# Reshaping a minibinder against NADH-quinone oxidoreductase subunit C

A tryptophan on a helix is the landmark of this site on bacterial NADH-quinone oxidoreductase subunit C. A glutamate lies about a turn further along, and the site also takes in a strand bearing an aspartate and loops rich in nonpolar side chains.

Target sequence: MSVDSDSVIGSIRSQFESSIYKTYSFRDETTLFVKKESFLKFCRSLKQDFKFTYVIDITAVDYLDIRVPRYEMVYLFHRFGDDYDENIRIRIKVELEDSDITIDSITPIWSGANWLEREVLDMFGIEFRGHPDPRRILMPEDYKPHPLRKDFDVRNRQPSKESFEKELKEGFE

The starting design is a helical minibinder of 80 residues: GREPLYAAYVEFAQIYDRLKRLLVEALGRGEDKKTAVNRLAEQMRGEKEEVIERTPPEFAPELRKARDRYVDFFKFVRGQ

Modelled complex:
Amino acid sequence: MSVDSDSVIGSIRSQFESSIYKTYSFRDETTLFVKKESFLKFCRSLKQDFKFTYVIDITAVDYLDIRVPRYEMVYLFHRFGDDYDENIRIRIKVELEDSDITIDSITPIWSGANWLEREVLDMFGIEFRGHPDPRRILMPEDYKPHPLRKDFDVRNRQPSKESFEKELKEGFE
Amino acid sequence: GREPLYAAYVEFAQIYDRLKRLLVEALGRGEDKKTAVNRLAEQMRGEKEEVIERTPPEFAPELRKARDRYVDFFKFVRGQ
Repeated sequence: MSVDSDSVIGSIRSQFESSIYKTYSFRDETTLFVKKESFLKFCRSLKQDFKFTYVIDITAVDYLDIRVPRYEMVYLFHRFGDDYDENIRIRIKVELEDSDITIDSITPIWSGANWLEREVLDMFGIEFRGHPDPRRILMPEDYKPHPLRKDFDVRNRQPSKESFEKELKEGFE
Repeated sequence: GREPLYAAYVEFAQIYDRLKRLLVEALGRGEDKKTAVNRLAEQMRGEKEEVIERTPPEFAPELRKARDRYVDFFKFVRGQ
């Protein structure tokens, strides 16, 4: 009798049925799409009850011009076990509202998430509520743009004063 | 402003993001973490040096410090 990833993932899906709105599996990798409002509670259980003790990665996808909502968080977690089949990697996706590109920090659950969340803040401008040190980590502190957004333009010409004023006037009509 | 410096930082971020994604894929295939992290960190160092070489030389000292921070950050965060 083997305790395997299907049993663990099945238990997660059963326990969080109302929080998971989509499941996708491909080549033995399972992705769970979790509602933003349930995410932190889901994460506490994922670590405490299901023993996913390791955060592999935190990133985001910018779907500009493809769909609404624009941003989706992507988390990769790992569970270690004594048996090969008990070593489980799981992907969690969370959509963010366009009016509020924020999500709860998971640093209270996994301290290793600290710098991973700062990477995402730096690159995309997504804010993590409750993060202990929410500042840029890779780009210069005085740099404002977020370089992995799809509408990022590294060589923005500074508009002329006349061009800028014209745009403001037309924009208020 | 300092447009060429910021352009180099953007390339640094893009290199970091791509190599981080390659690391995640390598770990998913079962590669040894220490080996994969060290290999990709050296690739990162080399690719960022190429960026520095085509950036005006007055920015090179700052960019080499930044490159080292990116590489150290990658090894520290991802090598845990």

The binder meets the target mainly through helices 1 and 3. Each mutant is made from the running best and compared with it. All structures and outcomes here come from computation, and none has been measured in an experiment.

## Y6I and F73L

Binder Y6, on helix 1, rests against target P140 and Y143 and hydrogen-bonds to D142, while binder F73, on helix 3, covers target W115, I137 and L138. With these rings replaced by isoleucine and leucine, predicted binding is reduced, and the starting design stays.

I6 touches target Y143 and V154 but gives up P140 and the hydrogen bond, and L73 no longer reaches target L138. The smaller side chains probably cover the loop less fully, though either change could be responsible.

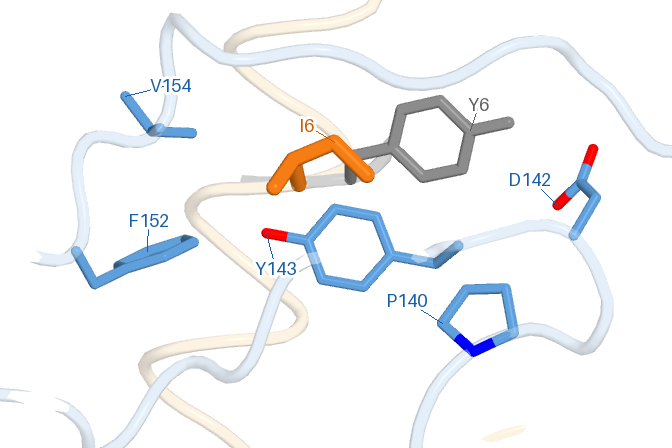
Y6I beside target P140, D142, Y143 and V154, with the old side chain gray, the new one orange and target residues blue. These views use one predicted model apiece and draw its polar contacts as dashes; some don't hold up in repeat predictions, and the text doesn't count them.

## Y70F and F74Y

These changes shift a hydroxyl along binder helix 3, from Y70, which leans on target L138, to F74, which has no lasting target contact. The mutant outperforms the start in silico and becomes the running best.

F70 still meets target L138, and Y74 remains unengaged. Elsewhere, salt bridges form from binder R2 to target D142 and from binder K20 to target E119, while binder R78 loses its hydrogen bond to the target backbone. A plain phenyl ring may suit a leucine neighbor better, but the two changes cannot be separated.

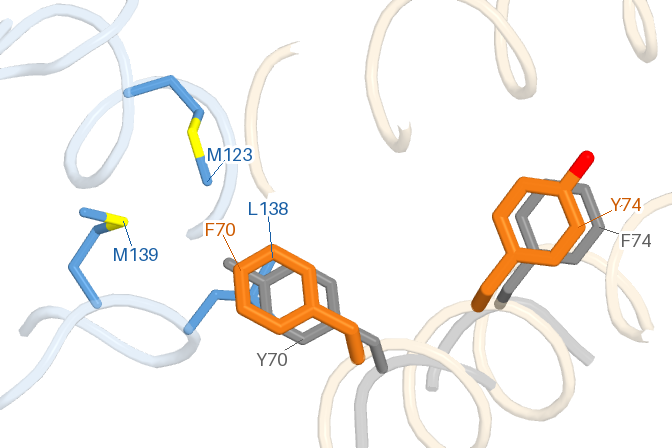
Y70F and F74Y with target M123, L138 and M139.

## F73H

Binder F73, now lying against target W115, E119, I137 and L138, becomes histidine. This single change is predicted to improve binding and is carried forward.

H73 keeps all those neighbors and adds a hydrogen bond to target E119. The likely advantage is that imidazole offers a flat face to the nonpolar residues and a donor to the carboxylate. Phenylalanine supplies only the face, and the earlier leucine supplies neither.

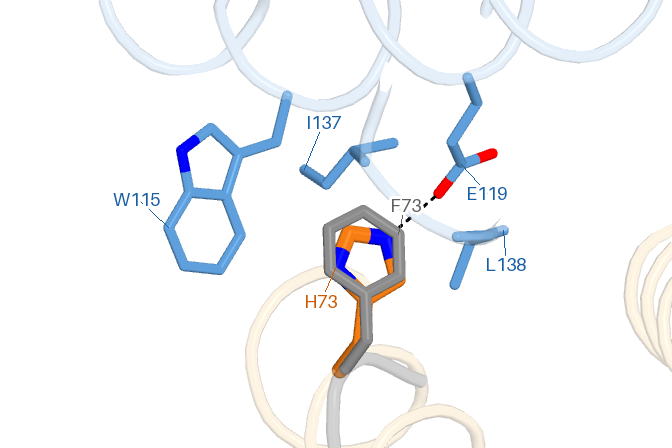
F73H among target W115, E119, I137 and L138.

## E3D and F70D

Aspartate replaces both binder E3, which grazes target R157 from the start of helix 1, and binder F70, which sits on target L138. Predicted binding is greatly reduced, and the mutant is dropped.

The binder adopts a different pose, with D70 salt-bridged to target R89 and D3 making no stable contact. Putting a charge beside a leucine plausibly undoes the original fit, although the change at position 3 may contribute.

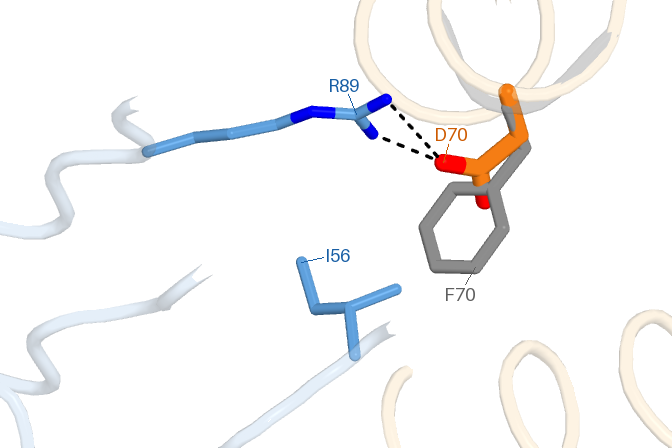
F70D with target I56 and R89, the old binder superimposed on the new pose.

## E3Q and Q80W

Here binder E3 loses its charge and Q80, at the binder's C-terminus, becomes tryptophan. The old residues only brush target R157 and Y54, respectively. In silico the mutant underperforms the running best, so neither change is kept.

Q3 just reaches target N156, and W80 finds no consistent partner. These marginal contacts do not explain the loss.

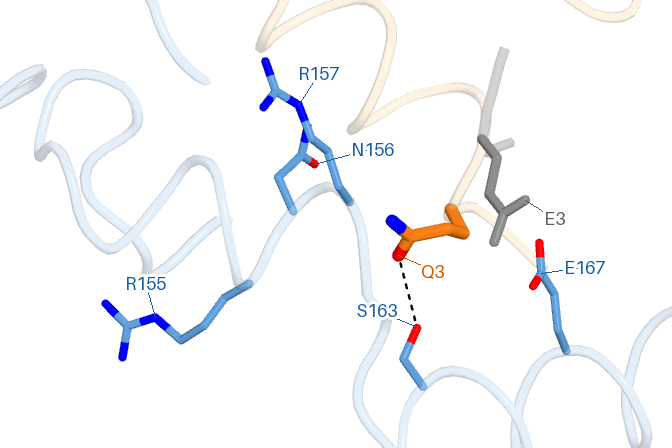
E3Q near target R155, N156 and R157.

## P61D

Binder P61, on helix 3 and without a regular target contact, becomes aspartate. Predicted binding is essentially unchanged, and the running best keeps its proline. D61 is equally uninvolved, as one would expect of a position outside the interface.

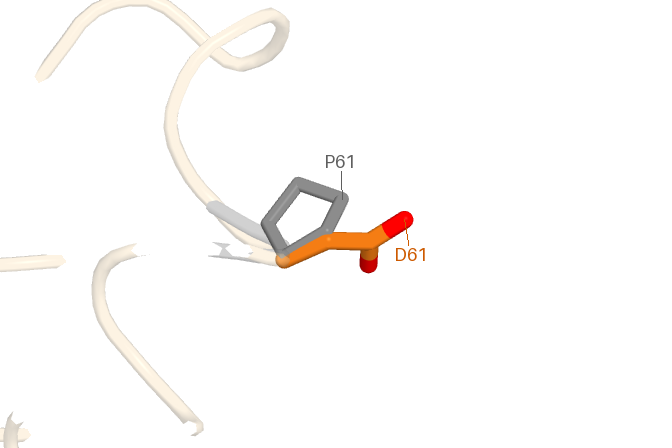
P61D with the old binder overlaid on the new pose and no target residue near enough to draw.

## R78K

Binder R78, near the end of helix 3, forms salt bridges with target D57 and E119. Substituting lysine is predicted to impair binding, so arginine stays.

K78 pairs with the same acids, but binder K20 trades its hydrogen bond to target T59 for one to the I58 backbone, and binder V24 leaves target D57. Charge alone seems insufficient: the broad guanidinium group may hold this polar cluster in a better arrangement.

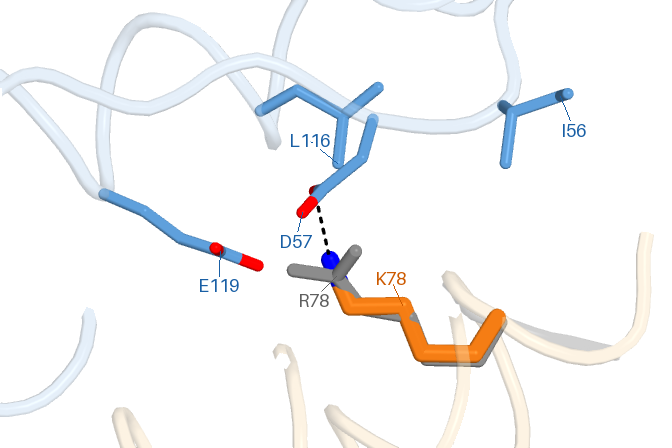
R78K with target I56, D57, L116 and E119.

## A13W

The methyl group of binder A13, on helix 1, sits against target M123. Enlarged to tryptophan, it gives a mutant that underperforms by a wide margin in silico and is discarded.

W13 spreads over target D122, M123, L138 and M139, but further along the helix binder K20 and V24 lose contacts with target T59 and D57, respectively. The indole probably acts as a wedge where the helix needs to lie close.

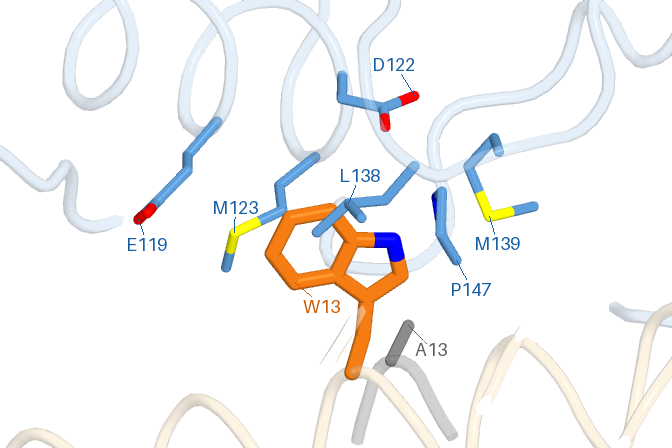
A13W amid target D122, M123, L138 and M139.

## Y6V, Y16K and F70V

Three binder rings go at once. Y6 contacts target D142 and Y143; Y16, on helix 1, hydrogen-bonds to target E119 and lies against L138; and F70 also touches target L138. Predicted binding is sharply reduced, and the running best stands.

The mutant cannot be placed reliably on the target, so there are no new contacts to interpret. Losing so much aromatic surface is a plausible cause.

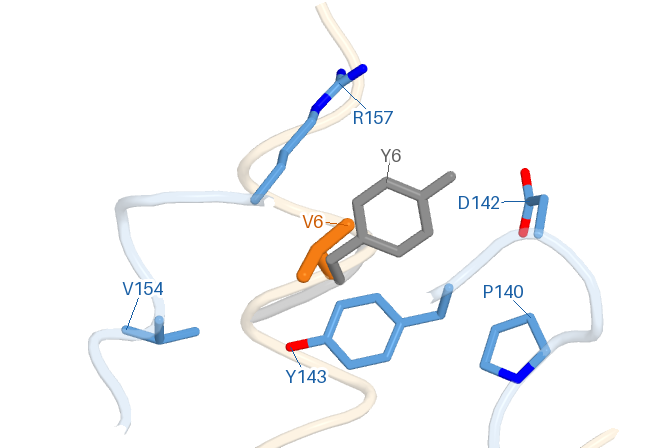
Y6V near target P140, D142 and Y143, with the mutant superimposed on the earlier design's pose.

## Y16K

Now lysine alone replaces binder Y16, removing the ring that meets target L138 and the hydroxyl that bonds to E119. The change is predicted to impair binding severely and is not retained.

K16 makes a salt bridge to target E119 but misses L138, and the pose shifts. Complementary charge apparently cannot replace a residue that serves both the acid and its nonpolar neighbor.

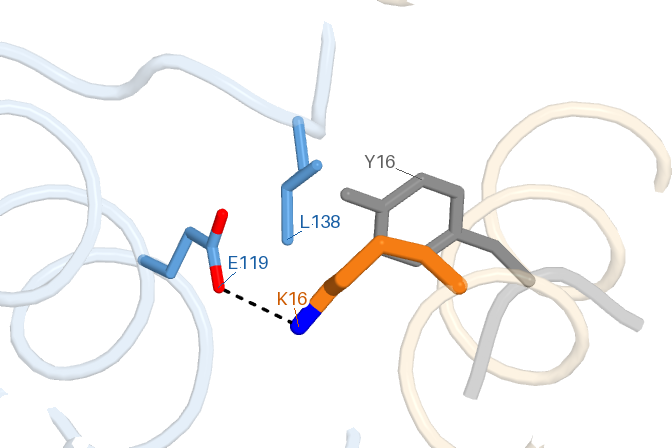
Y16K beside target E119 and L138.

## D17R, R21Q and A66L

On binder helix 1, D17 touches target L148, while binder R21 and, on helix 3, A66 make no persistent contact. With arginine, glutamine and leucine in their respective places, predicted binding is improved, and all three changes enter the running best.

R17 keeps target L148 and hydrogen-bonds to T59 and the A60 backbone, as binder K20 lets go of T59. L66 reaches target P140, while Q21 stays free. Binder A13 now nestles against target P147 and L148. The longer side chains at 17 and 66 may span gaps, but no single change can take the credit.

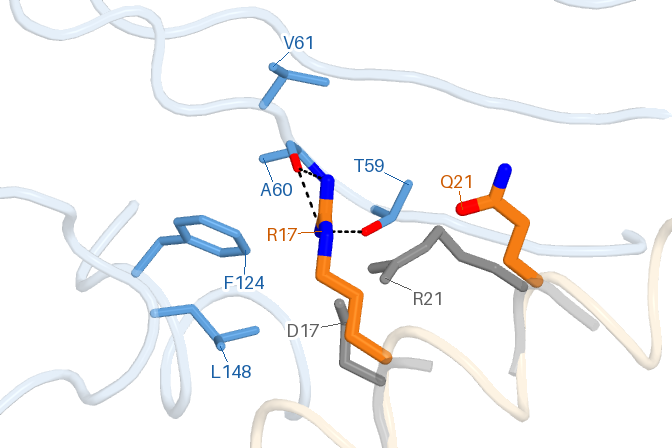
D17R and R21Q with target T59, A60, V61 and L148.

## R69K, V77E and R78M

All three changes fall on binder helix 3. R69 hydrogen-bonds to the target backbone at I137 and L138, V77 rests on target W115 and L116, and R78 engages target D57, E119 and, once again, the I56 backbone. The mutant underperforms heavily in silico and is set aside.

In a shifted pose, K69 only skims target W115, and E77 hardly reaches target S111 and G112. M78 contacts target Y54 and I56 but forms no salt bridges. Lost polar anchors and a charge aimed at a hydrophobic patch could each contribute.

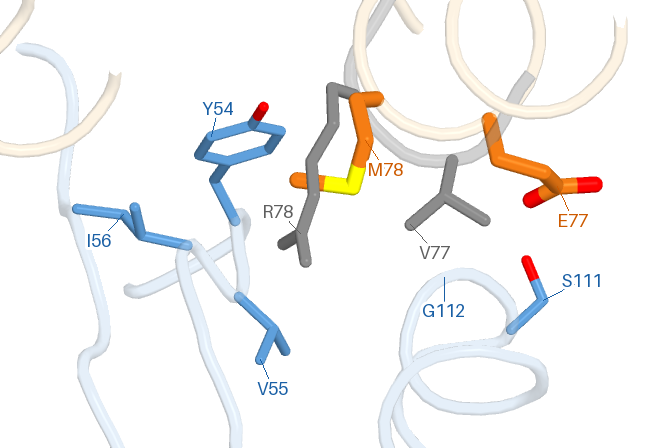
R78M and V77E with target Y54, I56, S111 and G112, the old binder overlaid on the new pose.

## A13L and R78N

Leucine replaces binder A13, next to target P147 and L148, and asparagine replaces binder R78, the partner of target D57 and E119. Together they are predicted to impair binding greatly, and neither is kept.

L13 adds target M123, but N78 is left with a backbone hydrogen bond to target Y54, and binder R17 and K20 lose their bonds to the target backbone. Both crowding and lost charge are likely causes, given the earlier single changes at these positions.

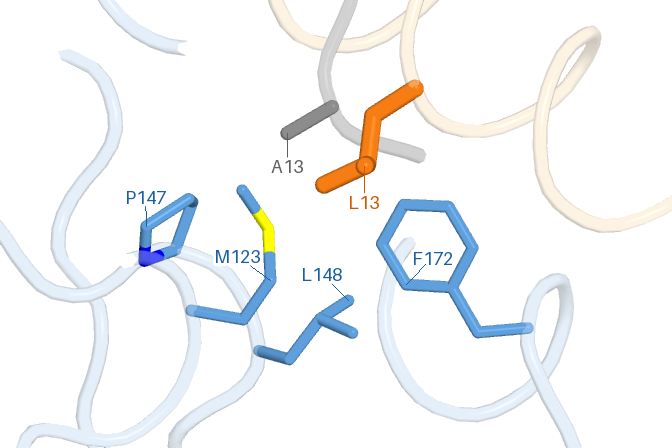
A13L among target M123, P147, L148 and F172.

## Q14I

Binder Q14, on helix 1, makes glancing contact with target L148. Isoleucine leaves predicted binding about the same, so glutamine remains.

I14 engages L148 just as lightly, suggesting that extra hydrophobicity has little to work with at this rim position. Binder R78 loses its bond to the target's I56 backbone without evident cost.

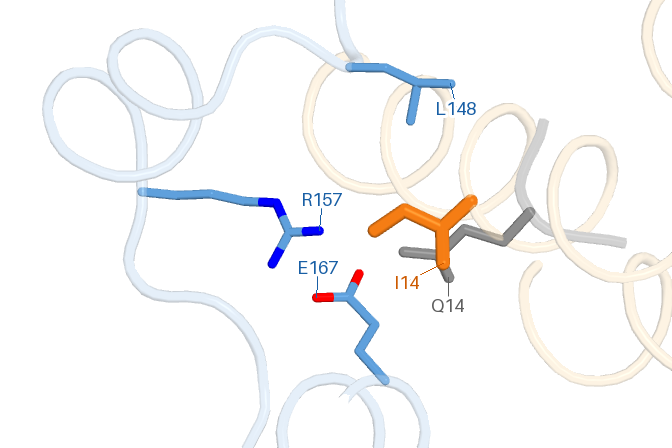
Q14I with target L148, R157 and E167.

## Y6G, Y9V and R69F

This mutant alters three binder residues facing the target's loops. On helix 1, Y6 meets target Y143 and Y9 covers target M139, P140 and Y143, while binder R69 holds the target's I137 and L138 backbone. Predicted binding is much reduced, leaving the running best in place.

G6 has only faint contacts, and V9 keeps just target M139. F69 touches target I137, L138, L168, G171 and F172, but its ring cannot make arginine's hydrogen bonds. The new nonpolar contact presumably fails to repay the combined losses.

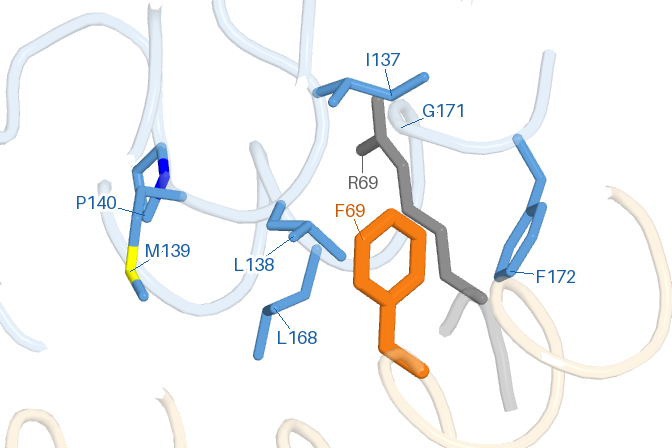
R69F with target I137, L138, L168, G171 and F172.

## A13Y and R69F

Aromatic rings replace binder A13, tucked against target P147 and L148, and binder R69, bonded to the target's loop backbone. In silico, this mutant strongly underperforms the running best and is not adopted.

The pose shifts, with Y13 against target M123, L138 and L148, and F69 touching only target I137. Binder R17 and K20 again lose their bonds to the target backbone. This fits a shortage of room at position 13, though the loss of R69 may matter too.

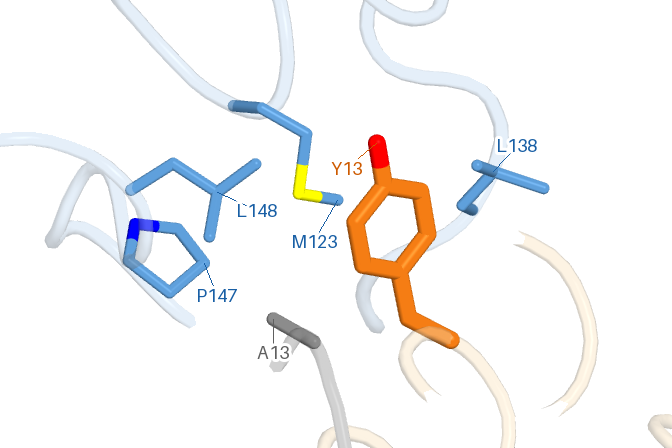
A13Y beside target M123, L138, P147 and L148.

## The design carrying D17R, R21Q, A66L, Y70F, F73H and F74Y

The overall best design combines these six changes. Its predicted binding is greatly improved over the start, and its interface is modelled with confidence.

Final sequence: GREPLYAAYVEFAQIYRRLKQLLVEALGRGEDKKTAVNRLAEQMRGEKEEVIERTPPEFAPELRKLRDRFVDHYKFVRGQ

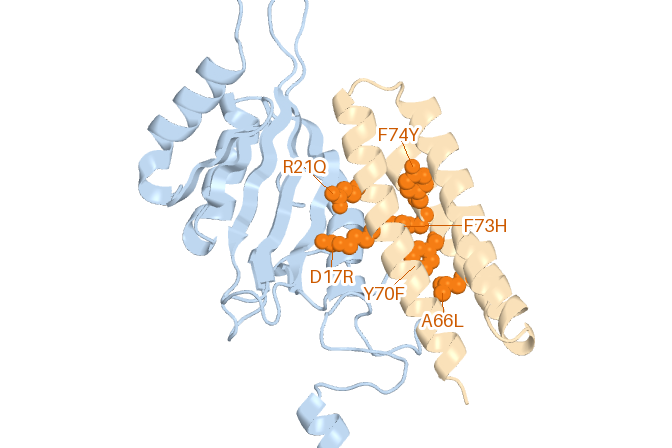
The whole final complex, with the target pale blue, the binder pale orange and side chains that differ from the start as orange spheres.

## What this target wants from a binder

The predictions favor hydrogen-bond donors and positive charge around the target's acids. Target E119 is best served by rings that also donate, binder Y16 and H73, while binder K20 and R78 bridge it and target D57. Single changes support tyrosine over lysine at 16, histidine over phenylalanine at 73, and arginine over lysine at 78. Binder R17 and R69 add bonds to the target backbone, though their value is inferred only from combined changes.

Around this polar center, the models favor nonpolar cover: binder Y6, Y9, L66 and F70 over the target loop from L138 to Y143, binder F76 and V77 against target W115, and binder V24 against target L76. Binder position 13 does best as a small alanine.

The predictions argue against bulk at 13 and, less directly, against acids at 70 or 77 and against trimming the tyrosines that face the loop. A new salt bridge or a larger side chain appears to help only if the rest of the binder can stay seated.